# Antibody variants against a DUF5659 protein

The target is a DUF5659 domain-containing protein from Eubacteriales: MDTKTTVLCGANSYTRKYYFNPAFKLLPDSVKKELQIMCVTFTESAGGQITLEFDHLGNLKFKVAADDADYLFDEIESGMLISSFQRKKRELLEEIELFYKAVILKMEL

Starting antibody Fv, with heavy (HC) and light (LC) chains each numbered sequentially: VH: QVQLVQSGAEVKKPGASVKVSCKAFGYTFTLFLIHWVRQAPGQGLEWVGWIKARTGKTNYAQKFQGRVTMTRDTSISTAYMELSRLRSDDTAVYYCARSYALFLSFDIWGQGTMVTVSS VL: DIQMTQSPSSVSASVGDRVTIACRASESLGYELNWYQQRPGKAPQLLIYAITNLQSGVPSRFSGSGSGTDFTLTINSLQPEDFATYYCQQYEKSPLTFGGGTKLEIK

In silico complex, binder last:
Amino acid sequence: MDTKTTVLCGANSYTRKYYFNPAFKLLPDSVKKELQIMCVTFTESAGGQITLEFDHLGNLKFKVAADDADYLFDEIESGMLISSFQRKKRELLEEIELFYKAVILKMEL
Amino acid sequence: QVQLVQSGAEVKKPGASVKVSCKAFGYTFTLFLIHWVRQAPGQGLEWVGWIKARTGKTNYAQKFQGRVTMTRDTSISTAYMELSRLRSDDTAVYYCARSYALFLSFDIWGQGTMVTVSS
Amino acid sequence: DIQMTQSPSSVSASVGDRVTIACRASESLGYELNWYQQRPGKAPQLLIYAITNLQSGVPSRFSGSGSGTDFTLTINSLQPEDFATYYCQQYEKSPLTFGGGTKLEIK
């Protein structure tokens, strides 16, 4: 049971809802907006669900899901968007990881 | 121990430039911002700007735009602030301080560098 | 620019007193409000971050409160080592700005 994760945010095309974990309220408003835009861009383009979450080591991961019956889910676009986010937003994602470790987990860095 | 150590006091004439250094010890320099904050004698604190240690990207208070240049050398974990065209009201103690990029609280400060500008 | 106004500019109090220091921002802040203590001849030290959170090693007699534009630093049971100047600081918007400071003198 070493797979415990902490959700940061996510979007769901089936419910048309965005979730932001209030435990991360101390993040800058501009960062919260960038996260929302990233998640909503994903679900509008590829469909399905996207979740950004920290693993037990504090590393930020993308998790994607789609219903078995969702023939509109674009698996190719999903992969391209995730790769693009990881490349173009790398500095931001690394800074969010540092925030989590320092402010939430209170690690000495 | 985590600390920031600054270069020594400077006495300059109006019109000159000054360059203050800030060397980091005991932490990973490239993970943080370095801020510069000054304090004129008997006065409060005034933010000058920051430099992102990893990239060299800067953000200056508009008041100093055009006169201040912040740089860093990651190989020696050192940040620099250069202020040009000095005038008497630039006389102050100049501090460096660190923060995370997304959390701008200054948890470690240097000891300060007195810069005196007099004719 | 967000202007930070501190009051009072100075206060004289006795050991054991409760002291409050006010900080008012010209625009509403989120959690981007910190407090610093500066002892004479020394660099400032982080005291409270994000309005209410004590920095490691800060005594529990210090507390922060407030929201929006109005923030307060409280020192319960003032001690002789609390003689210092206190500054609030915002980072909602660049440029980062500090309050004018409150000098606390111990009688």

All structures and binding outcomes here are computed predictions, not measurements.

## CDR-H2 and the surrounding loops

Problem 1. HC Thr55 grazes target Glu91, and LC Ala50 rests against target Leu26. Say what HC Thr55Asn/LC Ala50Trp does to the interaction.

Solution. It loosens the predicted interaction. HC Asn55 still only grazes Glu91, while LC Trp50 reaches target Leu26, Phe99 and Val103. The indole may be too bulky here despite its added contacts, though neither mutation is isolated. The start remains the working design.

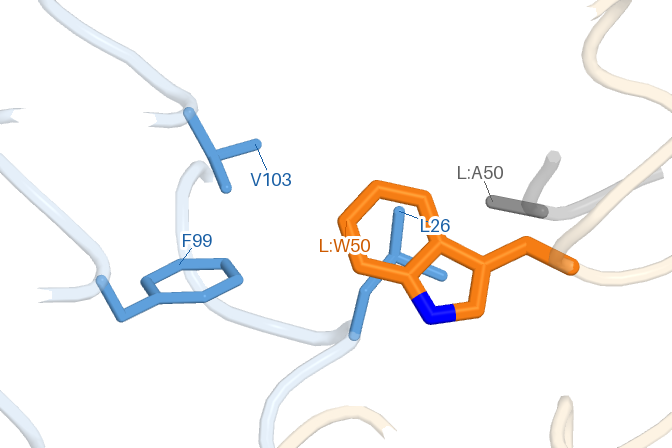
LC Ala50Trp, with the old side chain gray, the new one orange, and target Leu26, Phe99 and Val103 blue. The close-ups each come from a single predicted structure, whose polar contacts are dashed; the text follows the consensus of the predictions, so the two can differ.

Problem 2. HC Leu31 contacts target Leu98, and HC Lys52 forms salt bridges with target Glu91 and Glu95. In what direction, if any, would HC Leu31Ile/Lys52Tyr move binding?

Solution. Downward, the model predicts. HC Ile31 keeps Leu98 and adds target Leu109, while HC Tyr52 lies against Glu95 and hydrogen-bonds to it. A neutral phenol probably cannot replace a positive charge between two carboxylates.

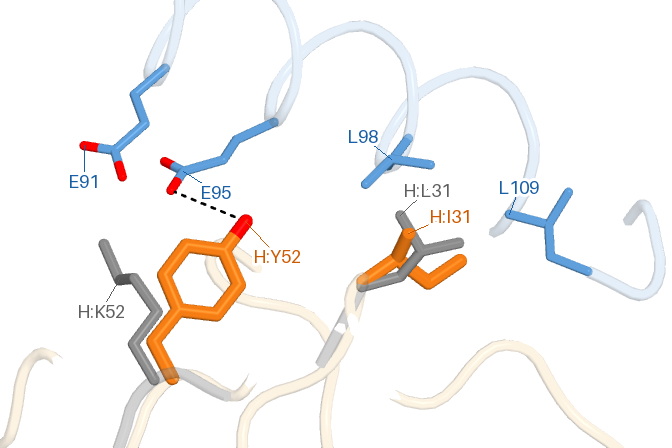
HC Leu31Ile/Lys52Tyr with target Glu91, Glu95, Leu98 and Leu109.

Problem 3. HC Lys52 pairs with those glutamates, and framework residue LC Tyr49 brushes target Lys106. Is binding better after HC Lys52Arg/LC Tyr49Glu, or not?

Solution. Not better: it is predicted to be far worse. The model cannot place this design reliably, so contacts offer no explanation.

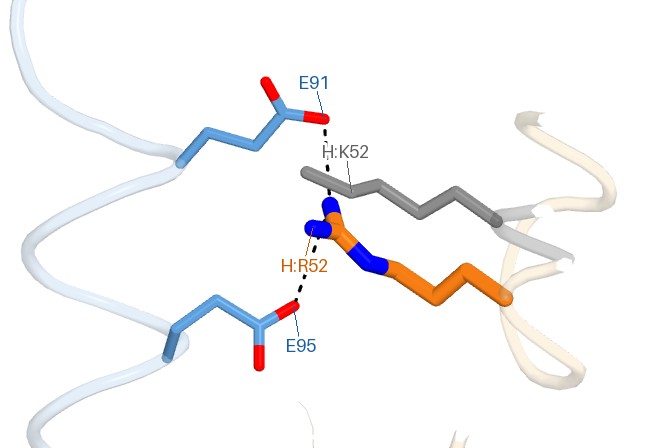
HC Lys52Arg with target Glu91 and Glu95.

Problem 4. HC Leu31 touches target Leu98, and HC Phe103 sits against target Phe99 and Val103. Does HC Leu31Tyr/Phe103Met make the association less stable?

Solution. No, the modelled association becomes more stable, and this becomes the working design. HC Tyr31 spans target Leu98 and Leu109, HC Phe32 also reaches Leu109, and HC Met103 retains Val103. Better coverage of the target's terminal leucine could help, as could methionine's flexibility.

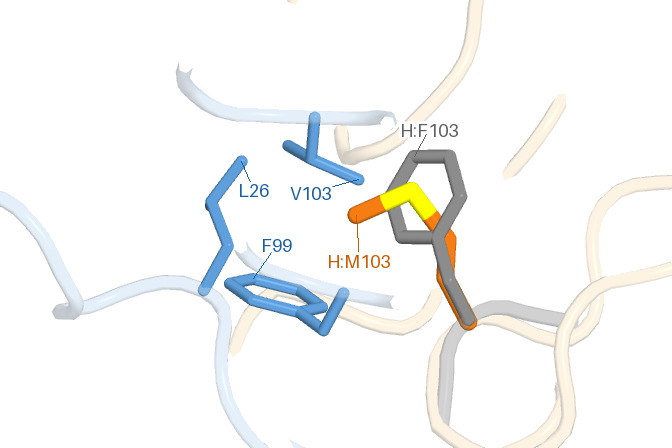
HC Phe103Met with target Leu26, Phe99 and Val103.

## Along the target's glutamate-rich helix

Problem 5. HC Arg54 forms a salt bridge with target Glu94 but lies near the like-charged target Arg90. LC Leu33 has no lasting target contact. Can you tell how binding shifts, if at all, with HC Arg54Ser/LC Leu33Phe?

Solution. Predicted binding hardly shifts, and the working design stays. Neither new residue engages the target steadily. Removing an attraction and a repulsion together may roughly cancel out.

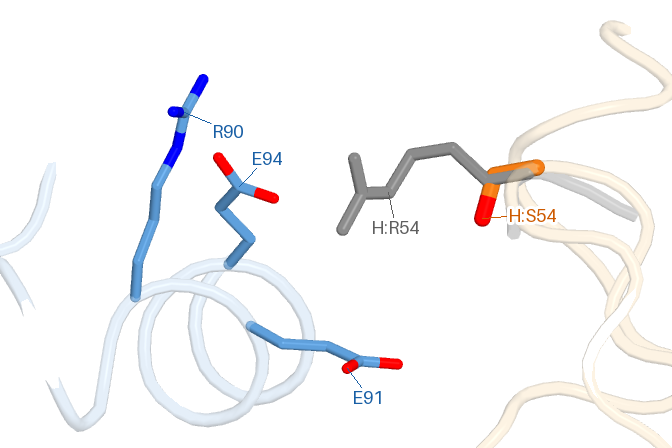
HC Arg54Ser with target Arg90, Glu91 and Glu94.

Problem 6. HC Arg54 again pairs with target Glu94, and HC Met103 contacts target Val103. Would HC Arg54Ser/Met103Asn hurt the binder's grip?

Solution. Yes, it is expected to weaken binding. HC Ser54 loses contact, while HC Asn103 still touches Val103. Since the serine is tolerated in design 5, the likelier cause is a polar amide facing a hydrophobic surface.

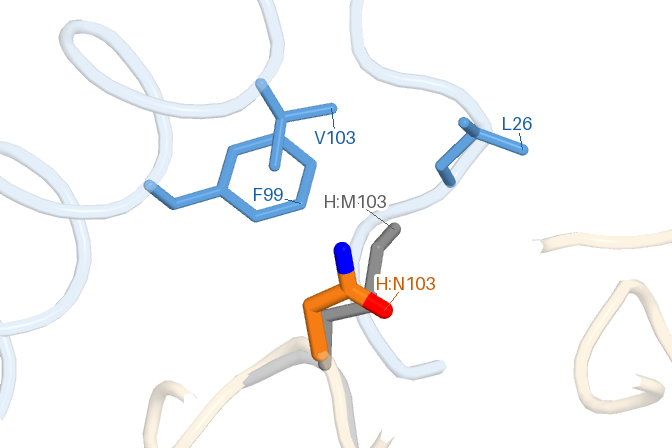
HC Met103Asn with target Leu26, Phe99 and Val103.

Problem 7. In the working design, LC Tyr49 hydrogen-bonds to target Lys106, and HC Arg54 sits by target Arg90 and Glu94. Say what HC Arg54His/LC Tyr49Phe does to the interaction.

Solution. It greatly loosens the predicted interaction. The pose shifts, leaving HC His54 skimming target Leu98 and LC Phe49 skimming target Leu26. HC Thr28 loses its hydrogen bonds to the backbone of target Leu109. Phenylalanine lacks the hydroxyl that held Lys106, which may unseat the binder, although histidine could contribute.

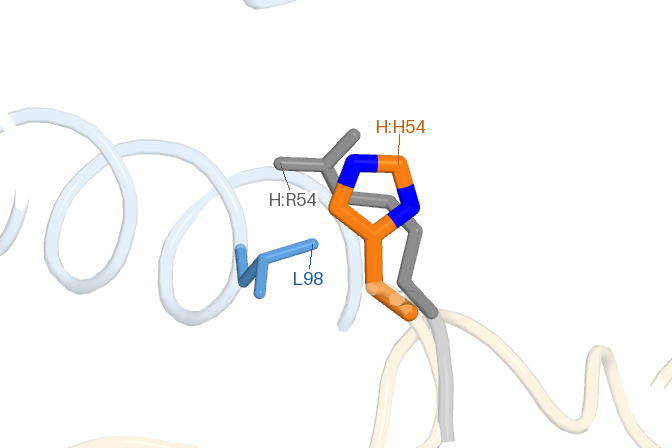
HC Arg54His with target Leu98, the old binder overlaid on the new pose.

Problem 8. HC Thr28 hydrogen-bonds to target Leu109, HC Lys52 bridges target Glu91 and Glu95, and HC Tyr100 contacts target Ala102. Which way, if any, would HC Thr28Met/Lys52Arg/Tyr100Gln move binding?

Solution. Downward, by prediction. HC Met28 touches Leu109 without the hydrogen bonds, and HC Gln100 meets target Phe99. HC Arg52 keeps both salt bridges, so the lost bonds or glutamine's polarity seem likelier causes, though none is tested alone.

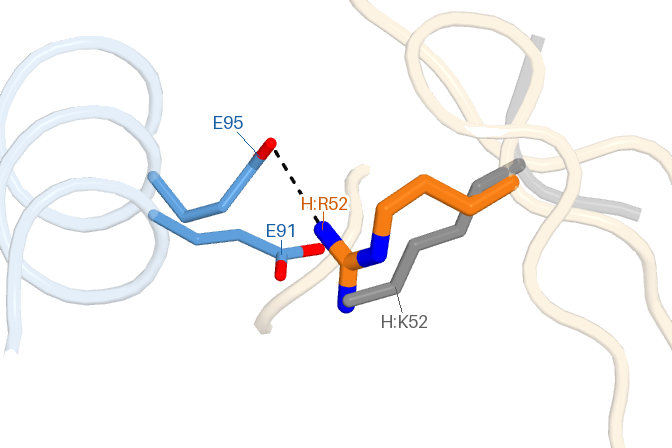
HC Lys52Arg beside target Glu91 and Glu95.

Problem 9. HC Leu102 nestles among target Leu27, Pro28, Val31, Glu95 and Ile96, while HC Lys52 holds its two salt bridges. Is binding better after HC Lys52Tyr/Leu102His, or not?

Solution. No, computed binding is far worse, with no dependable pose to inspect. Plausibly, polar histidine suits this largely hydrophobic pocket poorly, compounding the loss of lysine's charge.

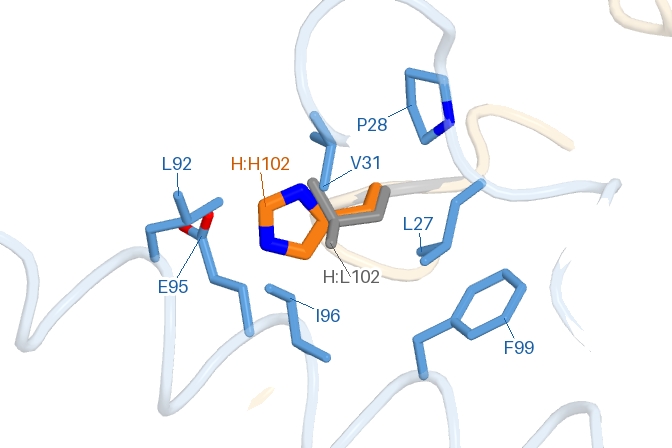
HC Leu102His overlaid on the earlier pose, with target Leu27, Pro28, Val31, Glu95 and Ile96.

## The target's proline loop and hydrophobic face

Problem 10. HC Tyr27 lightly touches target Leu109, HC Thr55 grazes target Glu91, and LC Glu32 brushes target Pro28 and Asp29. Does HC Tyr27Val/HC Thr55Asn/LC Glu32Tyr make the association less stable?

Solution. No, predicted stability rises, and all three enter the working design. LC Tyr32 lies against Pro28 and hydrogen-bonds to Asp29 and to the target backbone at Leu27 and Asp29. HC Asn55 hydrogen-bonds to Glu91, while HC Val27 stays peripheral. The new bonds may help, but asparagine forms no such bond in design 1, so context seems to matter.

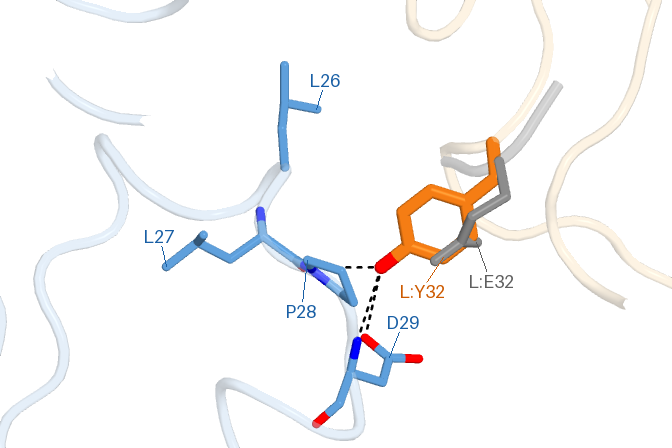
LC Glu32Tyr with target Leu26, Leu27, Pro28 and Asp29.

Problem 11. HC Val27 skims target Leu109, and HC Tyr100 now contacts target Ala102 and Leu109. How does binding shift, if at all, with HC Val27Tyr/Tyr100Leu?

Solution. It shifts upward in the model, giving a new working design. HC Leu100 fits against target Leu98 and Ala102, and HC Thr28 regains a hydrogen bond to Leu109 lost in design 10. The restored HC Tyr27 scarcely touches the target, so leucine's compact hydrophobic fit is the likelier explanation.

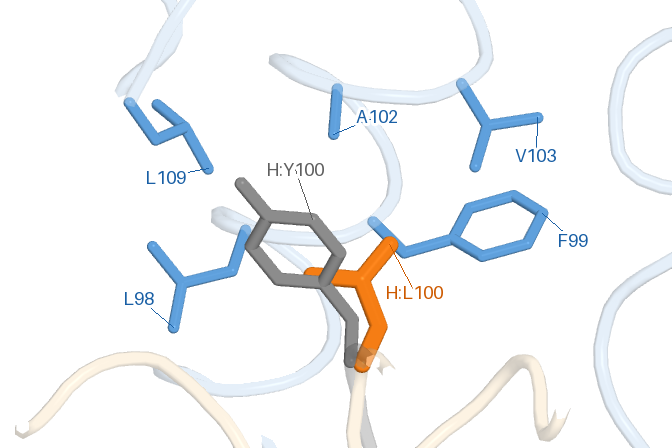
HC Tyr100Leu with target Leu98, Phe99, Ala102, Val103 and Leu109.

Problem 12. HC Tyr31 covers target Leu98 and Leu109, whereas LC Leu33 makes no consistent contact. Would HC Tyr31Leu/LC Leu33Phe hurt the grip?

Solution. No, binding is expected to hold about steady, and the working design stays. HC Leu31 keeps only Leu98, and LC Phe33 remains disengaged. Reaching Leu109 from this position appears dispensable here.

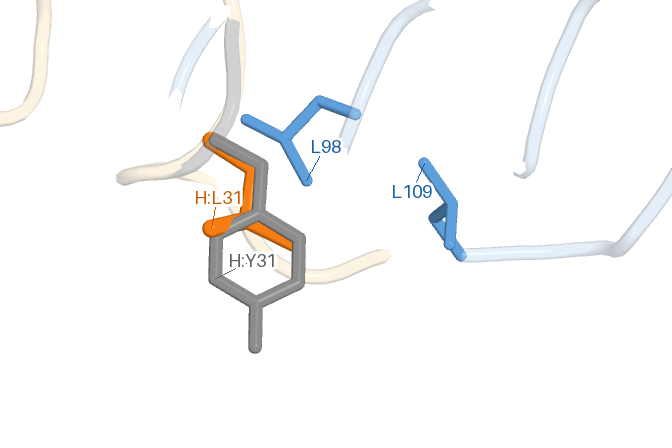
HC Tyr31Leu with target Leu98 and Leu109.

Problem 13. HC Tyr27 just reaches target Leu109, as LC Tyr91 does target Leu26. Say what HC Tyr27Ile/LC Tyr91Arg does to the interaction.

Solution. It loosens the modelled interaction. HC Ile27 grazes Leu109, and LC Arg91 grazes target Leu26 and Pro28. Elsewhere, HC Thr28 loses a hydrogen bond, HC Leu100 leaves target Ala102, and HC Met103 leaves Leu26. The effect may be indirect, with one or both tyrosines supporting neighboring loops.

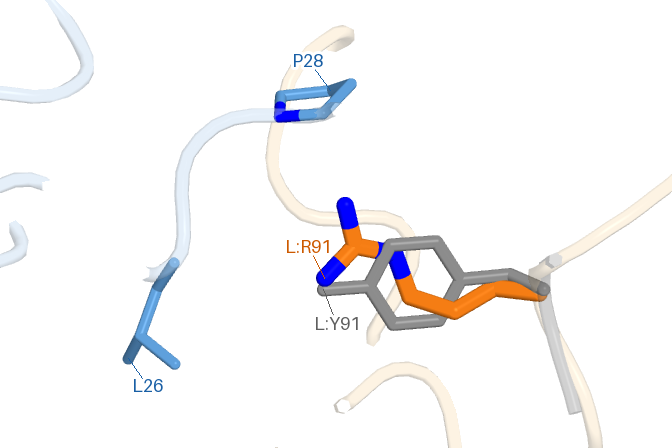
LC Tyr91Arg with target Leu26 and Pro28.

Problem 14. HC Met103 contacts target Leu26, Phe99 and Val103, while LC Tyr32 packs and hydrogen-bonds along target Leu27 to Asp29. In what direction, if any, would HC Met103Leu/LC Tyr32Glu move binding?

Solution. Neither: predicted binding stays about level, and the working design is kept. HC Leu103 retains only Phe99, and LC Glu32 merely brushes Pro28. LC Glu92 is no longer near the like-charged Asp29, which may compensate, but the contacts do not fully explain this tolerance.

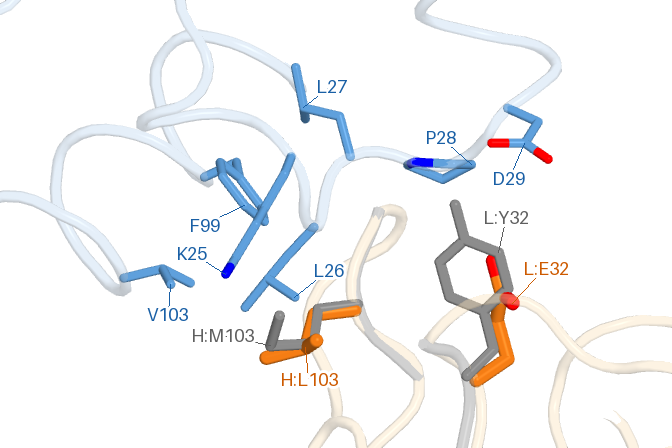
HC Met103Leu/LC Tyr32Glu with target Lys25 to Asp29, Phe99 and Val103.

Problem 15. HC Tyr31 rests on target Leu98 and Leu109, and HC Leu100 on target Leu98 and Ala102. Is binding better after HC Tyr31Leu/Leu100Pro, or not?

Solution. No, it is predicted to be far worse. HC Leu31 moves to target Lys101 and Met107, and HC Pro100 to target Val103. HC Thr28 and Asn55 each lose a hydrogen bond. Since design 12 tolerates HC Leu31, proline's constrained backbone probably distorts CDR-H3.

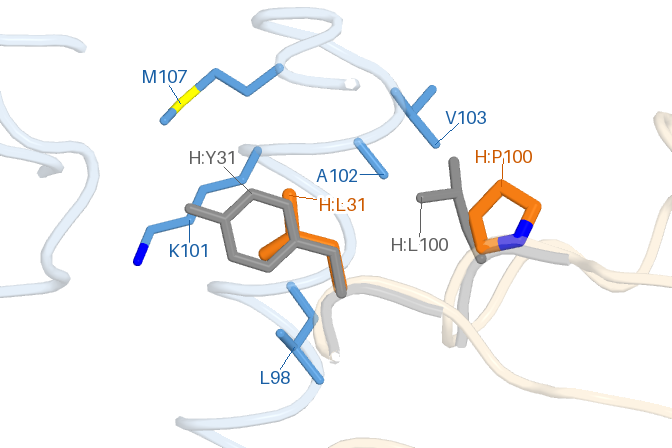
HC Tyr31Leu/Leu100Pro with target Leu98, Lys101, Ala102, Val103 and Met107, the old binder overlaid on the new pose.

## The whole interface

Design 11 ranks best, with predicted binding far better than the start. It carries HC Leu31Tyr/Thr55Asn/Tyr100Leu/Phe103Met and LC Glu32Tyr.

Its sequence: VH: QVQLVQSGAEVKKPGASVKVSCKAFGYTFTYFLIHWVRQAPGQGLEWVGWIKARNGKTNYAQKFQGRVTMTRDTSISTAYMELSRLRSDDTAVYYCARSLALMLSFDIWGQGTMVTVSS VL: DIQMTQSPSSVSASVGDRVTIACRASESLGYYLNWYQQRPGKAPQLLIYAITNLQSGVPSRFSGSGSGTDFTLTINSLQPEDFATYYCQQYEKSPLTFGGGTKLEIK

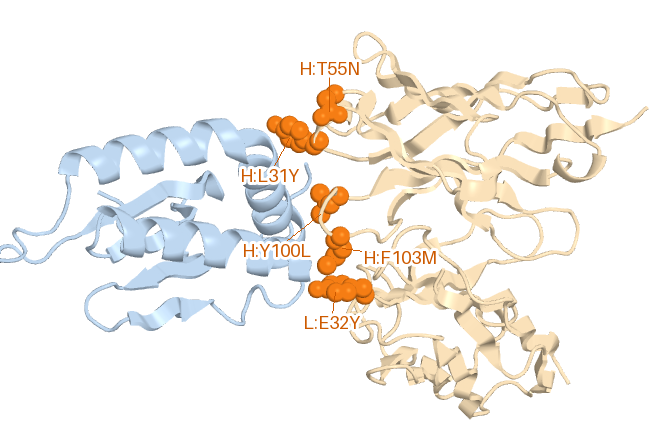
The final complex, with the target pale blue, the binder pale orange, and side chains that differ from the start as orange spheres.

The predictions favor a hydrophobic CDR-H3: HC Leu100 against target Leu98 and Ala102, HC Leu102 in the pocket by target Val31 and Ile96, and methionine or perhaps leucine at HC 103 near target Phe99. Around this core they favor polar anchors: positive HC Lys52 at target Glu91 and Glu95, HC Thr28 at the backbone of target Leu109, and LC Tyr49 at target Lys106. HC Tyr31, HC Asn55 and LC Tyr32 add contacts, though either tyrosine appears replaceable.

They disfavor proline at HC 100, polar replacements in the hydrophobic core, tyrosine at HC 52, tryptophan at LC 50, and replacing LC Tyr49 or Tyr91. Because every design combines mutations, each of these preferences remains an inference.